# Side-chain requirements for a minibinder against the EvgS HPt domain

A surface that mixes exposed hydrophobic side chains with charged and amide groups poses a double problem for a binder, which must cover the nonpolar atoms closely without leaving the polar ones cut off from both water and hydrogen-bond partners. The site considered here is such a surface, formed mostly by helices of the HPt domain of the sensor protein EvgS from Escherichia coli O157:H7. All structures and effects on binding described here are inferred by computation, not observed in experiments.

Target sequence: DLQLMQEILMTFQHETHKDLPAAFHALEAGDNRTFHQCIHRIHGAANILNLQKLINISHQLEITPVSDDSKPEILQLLNSVKEHIAELDQEIAVFCQQNN

Starting binder, a helical miniprotein of 94 residues: SSPVEEVRELLDRIEEALRRLGWDKMSEEERREGERLAEEVIREAKAKGISIFEVVSSRKELGPRATFLTLAAALYILAEEELEVDIAEEAAAN

Modelled complex:
């Protein structure tokens, strides 16, 4: 029971931990399609967990076309996503510890 | 895999969690109450702008099993909403 719930929560962690570096790499490579696919997945996970800050940031990233002019803002938003994913990791760890 | 397929896989995992927690063996009234509680959790999370985890954890009257049931039910509802969005987006793209 706890084990299966942990697997579900770890799925969210695993996917965001993969999607974020993939988004950075796609941006550097100029692969805008892959970039927006990674952001879409992060946004979906944020919606399901109701992580309001992550929802807002990932939504802004989804609607911002990639260009030389937008890249500094995109990088700033990606770094903010990184910080909020770290906060998610801590929330999951605390939740699992409290209900072990 | 597509966003639709990914969310369907997540829903399958959540359904298994609900089954192992005894959701399918609850009475109709008990399931309805569980759904109402999960919806209440979602409404509170959205109203306060906090995570589903924070809301469920704040419900100190719940034991661990009820906590996991409530979390799984709330995640199921939100994942179903995300699936509906993903399906509509795929339909619009075609």
């Amino acid at each position: 029971d706890l084990q299966l719930m942990q697997e579900i929560l770890m799925t969210f962690q695993h996917e965001t931990h993969k999607d974020l570096p993939a988004a950075f790499h796609a941006l550097e490579a100029g692969d805008n399609r892959t970039f927006h696919q990674c952001i879409h997945r992060i946004h979906g996970a944020a919606n399901i967990l109701n992580l309001q800050k992550l929802i807002n940031i990932s939504h802004q990233l989804e609607i911002t076309p990639v260009s030389d002019d937008s890249k500094p803002e995109i990088l700033q938003l990606l770094n903010s996503v990184k910080e909020h994913i770290a906060e998610l990791d801590q929330e999951i760890a605390v939740f699992c510890q409290q209900n072990n | 895999s597509s966003p639709v397929e990914e969310v369907r896989e997540l829903l399958d995992r959540i359904e298994e969690a609900l089954r192992r927690l005894g959701w399918d063996k609850m009475s109709e009234e008990e399931r309805r109450e569980g759904e109402r509680l999960a919806e209440e959790v979602i409404r509170e999370a959205k109203a306060k702008g906090i995570s589903i985890f924070e809301v469920v954890s704040s419900r100190k009257e719940l034991g661990p099993r009820a906590t996991f049931l409530t979390l799984a039910a709330a995640l199921y509802i939100l994942a179903e909403e995300e699936l509906e969005v993903d399906i509509a987006e795929e339909a619009a793209a075609n």

Each candidate makes one substitution in the current lead, meaning the best design so far, and is compared with it. The starting binder is the first lead.

## The interface rim and the entry to helix 3

D86T replaces binder Asp86, a helix 4 residue that grazes target His40. Predicted affinity decreases, and the starting binder remains the lead. Thr86 has no stable contact with the target, and the backbone hydrogen bonds from binder Ala45 and Ile52 to target Asn50 and Leu49 are also lost. A carboxylate may suit the histidine better than a short hydroxyl side chain does, although this does not explain the distant losses.

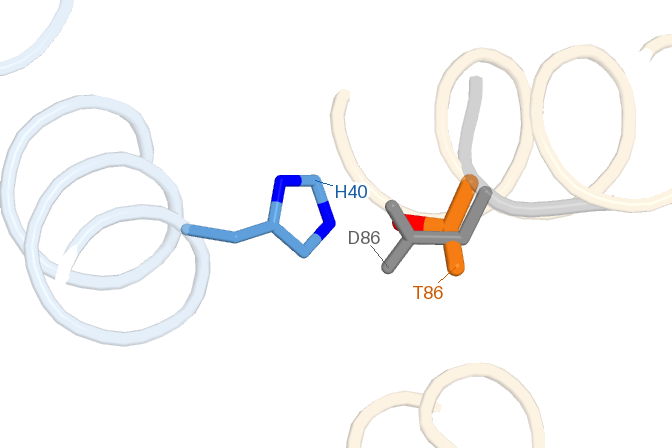
D86T beside target His40, with the old side chain in gray, the new one in orange and the target residue in blue. Only one of the repeated predictions is pictured each time, with dashes for its possible hydrogen bonds; a bond that most other predictions lack is treated as absent in the text.

In the loop between binder helices 2 and 3, Gly49 lies just within reach of target Gln52. With G49I, predicted affinity decreases sharply, and the substitution is dropped. The binder can no longer be placed reliably on the target, so no new contacts can be assigned. One possibility is that the loop's conformation accommodates a β-branched residue poorly.

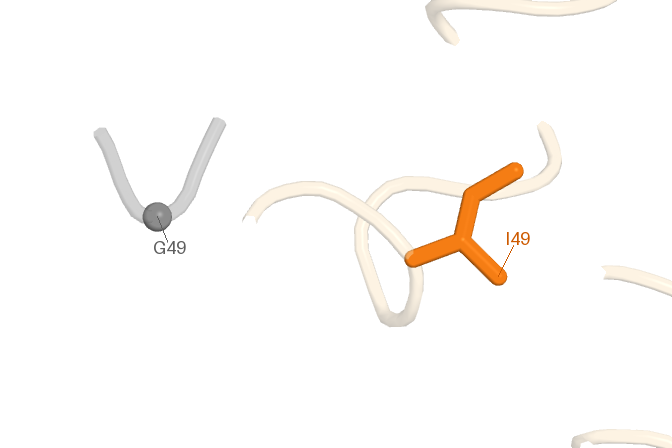
G49I, with the previous binder superimposed on the new pose.

F53L changes binder Phe53 in helix 3, whose ring rests against target Leu9, Leu49, Ile92 and Phe95. The modelled interface improves, and this candidate becomes the current lead. Leu53 keeps target Leu9, Ile92 and Phe95 as partners and exchanges Leu49 for Glu91. A smaller aliphatic group appears sufficient for this hydrophobic patch, but the contacts alone do not show why it should do better.

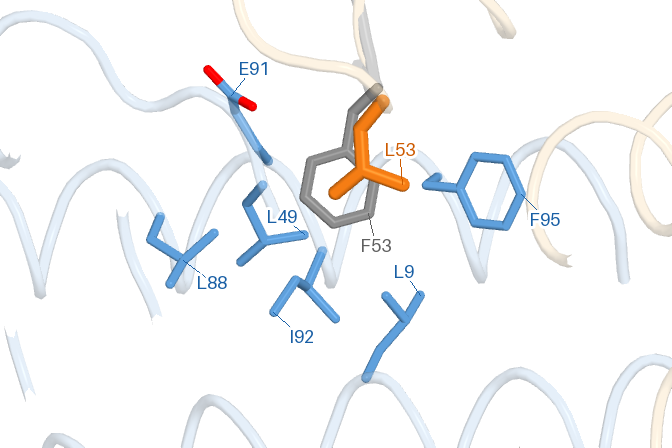
F53L among target Leu9, Leu49, Leu88, Glu91, Ile92 and Phe95.

Binder Ile50, in the loop, hydrogen-bonds through its backbone to target Asn50. I50K leaves predicted affinity essentially unchanged and is not carried forward. Lys50 makes the same bond, as is reasonable for an interaction that uses the binder's main chain, and this probably explains why a charged residue can stand in for a hydrophobic one.

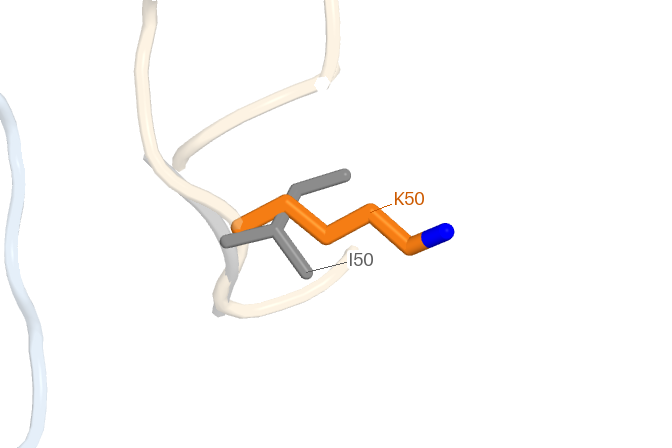
I50K, with no target residue near enough to be drawn.

## The face against the target's terminal helices

I14V removes a carbon from binder Ile14, which sits in helix 1 against target Ile8. Predicted affinity decreases slightly, so isoleucine stays. Val14 only brushes Ile8, and new contacts elsewhere, including binder Leu10 with target Ile48, do not make up the difference. The extra reach of isoleucine seems to help close the gap between the helices.

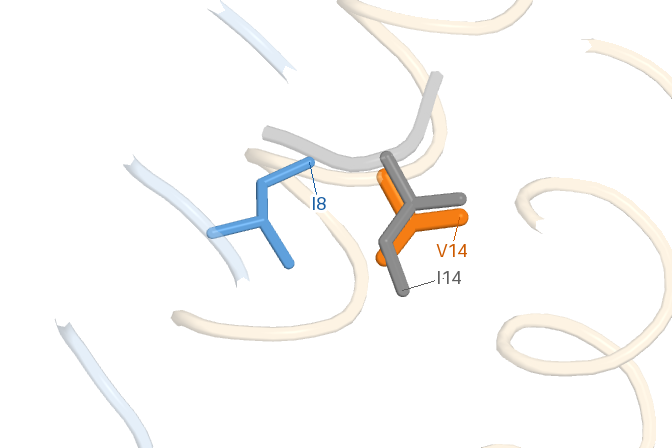
I14V opposite target Ile8.

On binder helix 4, Thr67 leans on target Phe95. The T67I candidate is level with the current lead in predicted affinity and does not replace it. Ile67 reaches target Asn99 as well as Phe95, while binder Ile14 loses its contact with target Ile8. Added hydrophobic surface at position 67 apparently brings little net benefit.

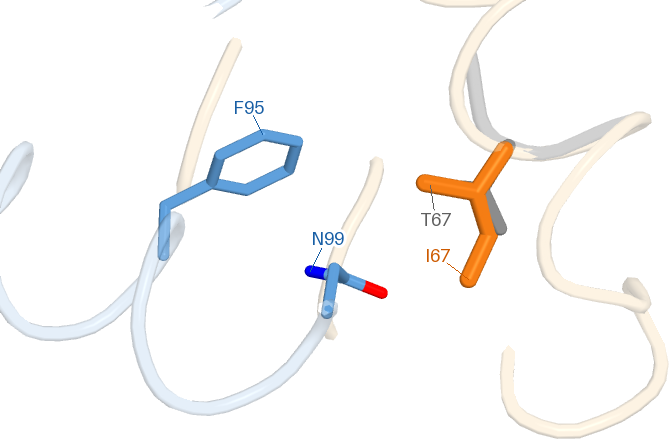
T67I with target Phe95 and Asn99.

R20A truncates binder Arg20, a helix 1 residue lying against target Leu4. Predicted affinity increases slightly, and the current lead becomes R20A/F53L. Ala20 makes only marginal contact with target Asp1 and Leu4. Elsewhere, binder Ala72 meets target Met5, and binder Ala17 loses its contact with Leu4. Removing a long, flexible side chain may let the target's first helix settle differently, since the alanine itself offers little.

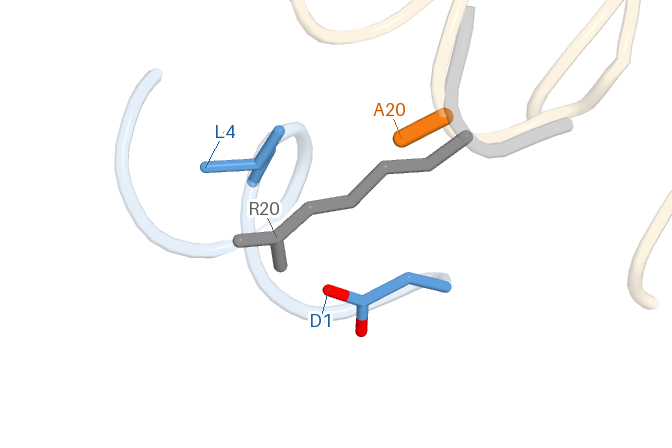
R20A near target Asp1 and Leu4.

The neighbouring binder residue, Leu21, skims target Asp1, Leu2 and Met5. After L21M the modelled interface is neither better nor worse, and leucine is retained. Met21 makes fuller contact with target Leu2, and binder Glu6 gains a salt bridge to target Arg41, but binder Ala72 parts from target Met5. Such gains and losses may roughly cancel.

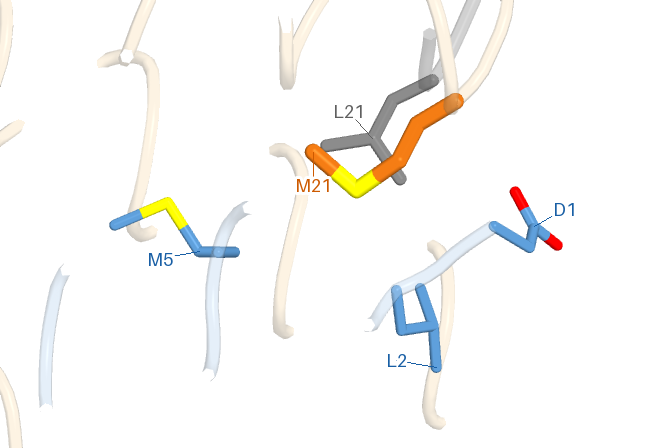
L21M with target Asp1, Leu2 and Met5.

L53F returns the aromatic ring to binder position 53, where leucine contacts target Leu9, Glu91, Ile92 and Phe95. Predicted affinity holds about steady, so the lead keeps Leu53. Phe53 retains these partners and adds target Leu88, while binder Ala45 loses its hold on target Asn50. The earlier advantage of leucine is thus not evident with Ala20 present, which suggests that the patch accepts either hydrophobic residue and that any preference depends on context.

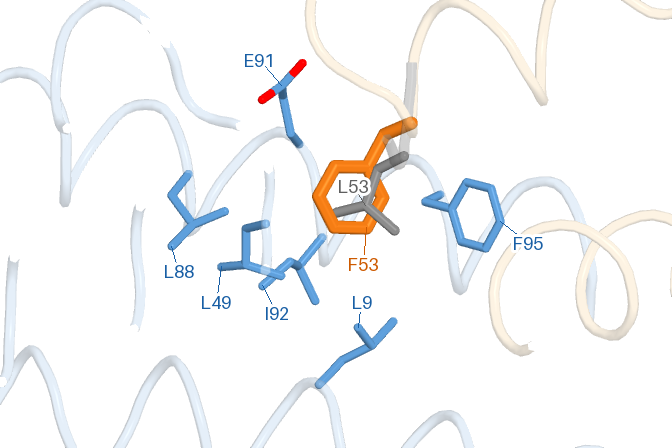
L53F among target Leu9, Leu49, Leu88, Glu91, Ile92 and Phe95.

I14W places an indole where binder Ile14 meets target Ile8. The modelled interface deteriorates severely, and the lead is unchanged. No dependable arrangement of the complex emerges, so the cause cannot be read from contacts. Taken with the small penalty for valine, the result suggests a space that fits isoleucine and has no room for a much larger group.

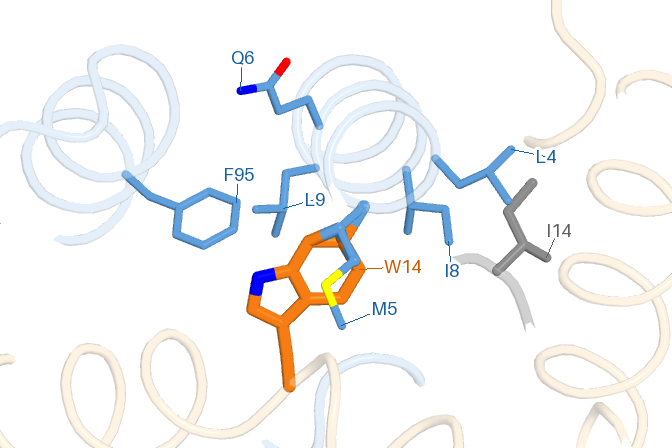
I14W, with the previous binder overlaid on the new pose and target Leu4, Met5, Gln6, Ile8, Leu9 and Phe95 drawn.

## The surroundings of target Asn50, Met5 and Ile48

Binder Lys46, in helix 2, makes a glancing contact with target Asn50. K46I has no appreciable effect on predicted affinity and is set aside. Ile46 remains at the fringe of target Asn50 and Gln52. Neither side chain engages the target closely, which probably makes charge and shape unimportant here.

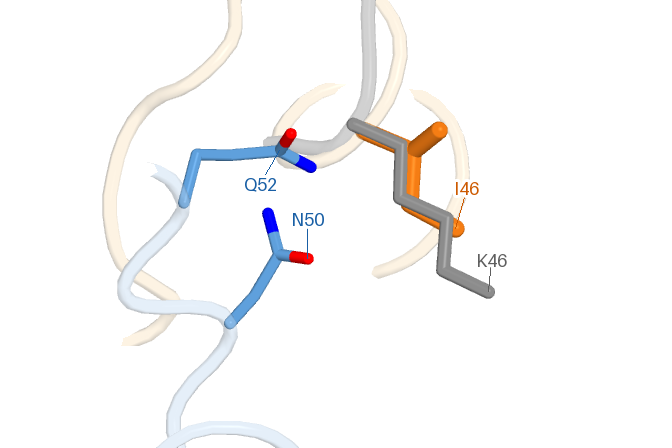
K46I near target Asn50 and Gln52.

A17Y enlarges binder Ala17 in helix 1, which touches target Met5 in the current lead. Predicted affinity decreases, and alanine is kept. Tyr17 spreads over target Asp1, Leu4, Met5 and Ile8 and hydrogen-bonds to the Asp1 backbone, but binder Glu16 and Ala72 lose their contacts with Leu4 and Met5, respectively. The ring may wedge the target helix away from its other partners, so that a well-connected side chain comes at the expense of the overall fit.

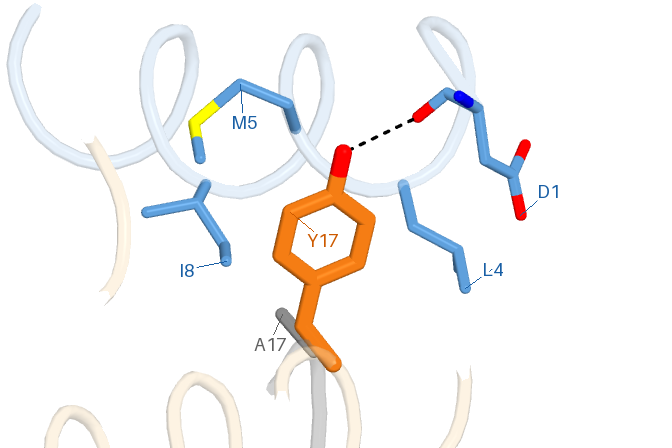
A17Y against target Asp1, Leu4, Met5 and Ile8.

Binder Ala72 contacts the same target Met5 from helix 4. With A72W the modelled interface deteriorates, and the lead stands. Trp72 extends to target Ile8 and Leu9 in addition to Met5, while binder Ala45 and Ile52 no longer nestle against target Asn50. Bulk at this position plausibly shifts the binder enough to loosen another part of the interface.

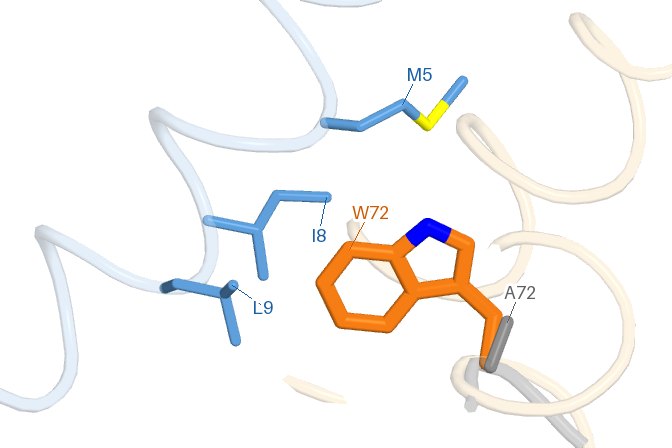
A72W against target Met5, Ile8 and Leu9.

G49Q revisits the binder's loop glycine and its faint contact with target Gln52. Predicted affinity is about the same, and Gly49 stays in the lead. Gln49 lies against Gln52, with no contact changes elsewhere. Glycine is therefore not required in the model, and the penalty for isoleucine more likely reflects its β-branching or hydrophobicity than the mere presence of a side chain.

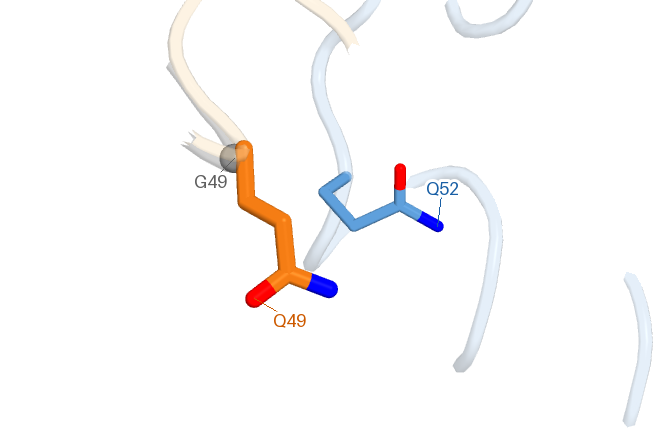
G49Q beside target Gln52.

F68Y adds a hydroxyl to binder Phe68, a helix 4 residue surrounded by target Leu2, Met5, Gln6, Phe95 and Asn99. The modelled interface improves slightly, making R20A/F53L/F68Y the current lead. Tyr68 preserves all of those contacts and forms hydrogen bonds to target Gln6 and the backbone of Asn99. Binder Leu21 and Val56 also come against target Leu2 and Phe95, respectively. Tyrosine probably suits this mixed site because its ring covers the nonpolar surface while its hydroxyl finds partners at the polar edge.

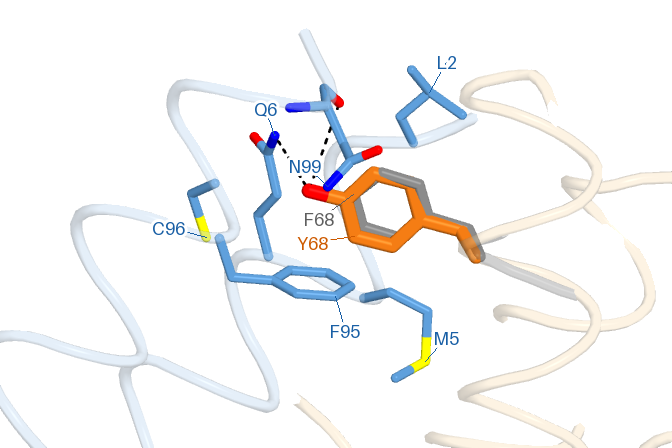
F68Y among target Leu2, Met5, Gln6, Phe95, Cys96 and Asn99.

A72G removes the methyl group with which binder Ala72 touches target Met5. There is little change in predicted affinity, and the lead retains alanine. Gly72 scarcely reaches Met5, and binder Leu71 also loses that contact, whereas binder Ile14 regains target Ile8. Considered alongside tryptophan, glycine suggests that staying small matters more at this position than the methyl contact does.

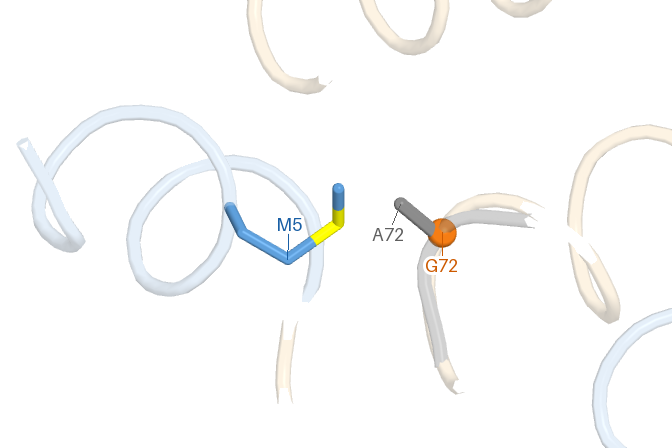
A72G opposite target Met5.

In helix 2, binder Ala45 rests against target Asn50 and hydrogen-bonds to it through the backbone. A45L produces a large decrease in predicted affinity and is not adopted. Leu45 keeps both interactions, but binder Ile52 loses contact with Asn50, and binder Glu16 and Leu21 separate from target Leu4 and Leu2. The larger side chain may crowd the junction of helices 2 and 3, though the contacts account poorly for the size of the effect.

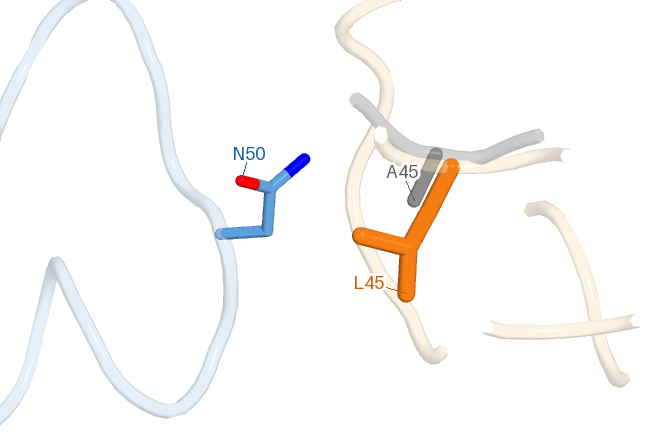
A45L beside target Asn50.

E82I alters binder Glu82 in helix 4, which lies across target Gly44 and Ile48 and hydrogen-bonds to Asn47. The modelled interface deteriorates, so glutamate remains. Ile82 touches target Asn47 and Ile48 but loses the Gly44 contact and the hydrogen bond. Glutamate seems to serve both chemistries here, with its methylene groups covering nonpolar surface and its carboxylate pairing with the amide.

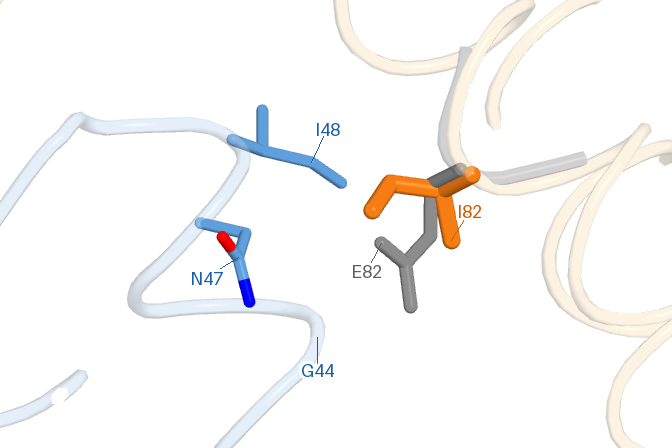
E82I with target Gly44, Asn47 and Ile48.

## The interface as a whole

The best design overall is R20A/F53L/F68Y. Its predicted affinity is far higher than that of the starting binder, and its interface is modelled with confidence.

Final sequence: SSPVEEVRELLDRIEEALRALGWDKMSEEERREGERLAEEVIREAKAKGISILEVVSSRKELGPRATYLTLAAALYILAEEELEVDIAEEAAAN

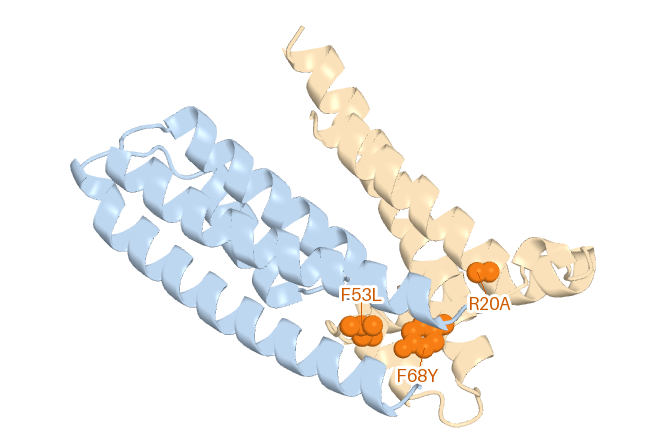
The final complex, with the target in pale blue, the binder in pale orange and the side chains changed by R20A/F53L/F68Y as orange spheres.

The predictions favor a binder that covers target Met5, Leu9, Ile92 and Phe95 with closely fitted hydrophobic groups, supplied here by Leu53, Val56, Tyr68 and Leu71. Binder position 53 takes leucine at least as well as phenylalanine, and position 68 modestly prefers an aromatic ring that can also hydrogen-bond. Isoleucine is the best of the residues tried at binder position 14, although its contact with target Ile8 comes and goes between models. Binder Leu75, Leu78 and Ala79 cover target Ile48, but like Val56 and Leu71 they are untested by substitution.

At the polar margins, the predictions favor keeping binder Glu82 for target Asn47 and binder Asp86 for target His40. The best model also holds target Leu49 and Asn50 through backbone hydrogen bonds from binder Ala45, Ile50 and Ile52. Binder positions 21, 46, 50 and 67 tolerate the alternatives tried without gaining from them.

Small side chains are favored at binder positions 17, 45 and 72, and slightly at 20. The changes to avoid are large aromatics at 14, 17 or 72, leucine at 45, isoleucine at 49, and a nonpolar replacement such as isoleucine at 82. In these models, a side chain that touches more of the target is no advantage if it disturbs the fit of the surrounding helices.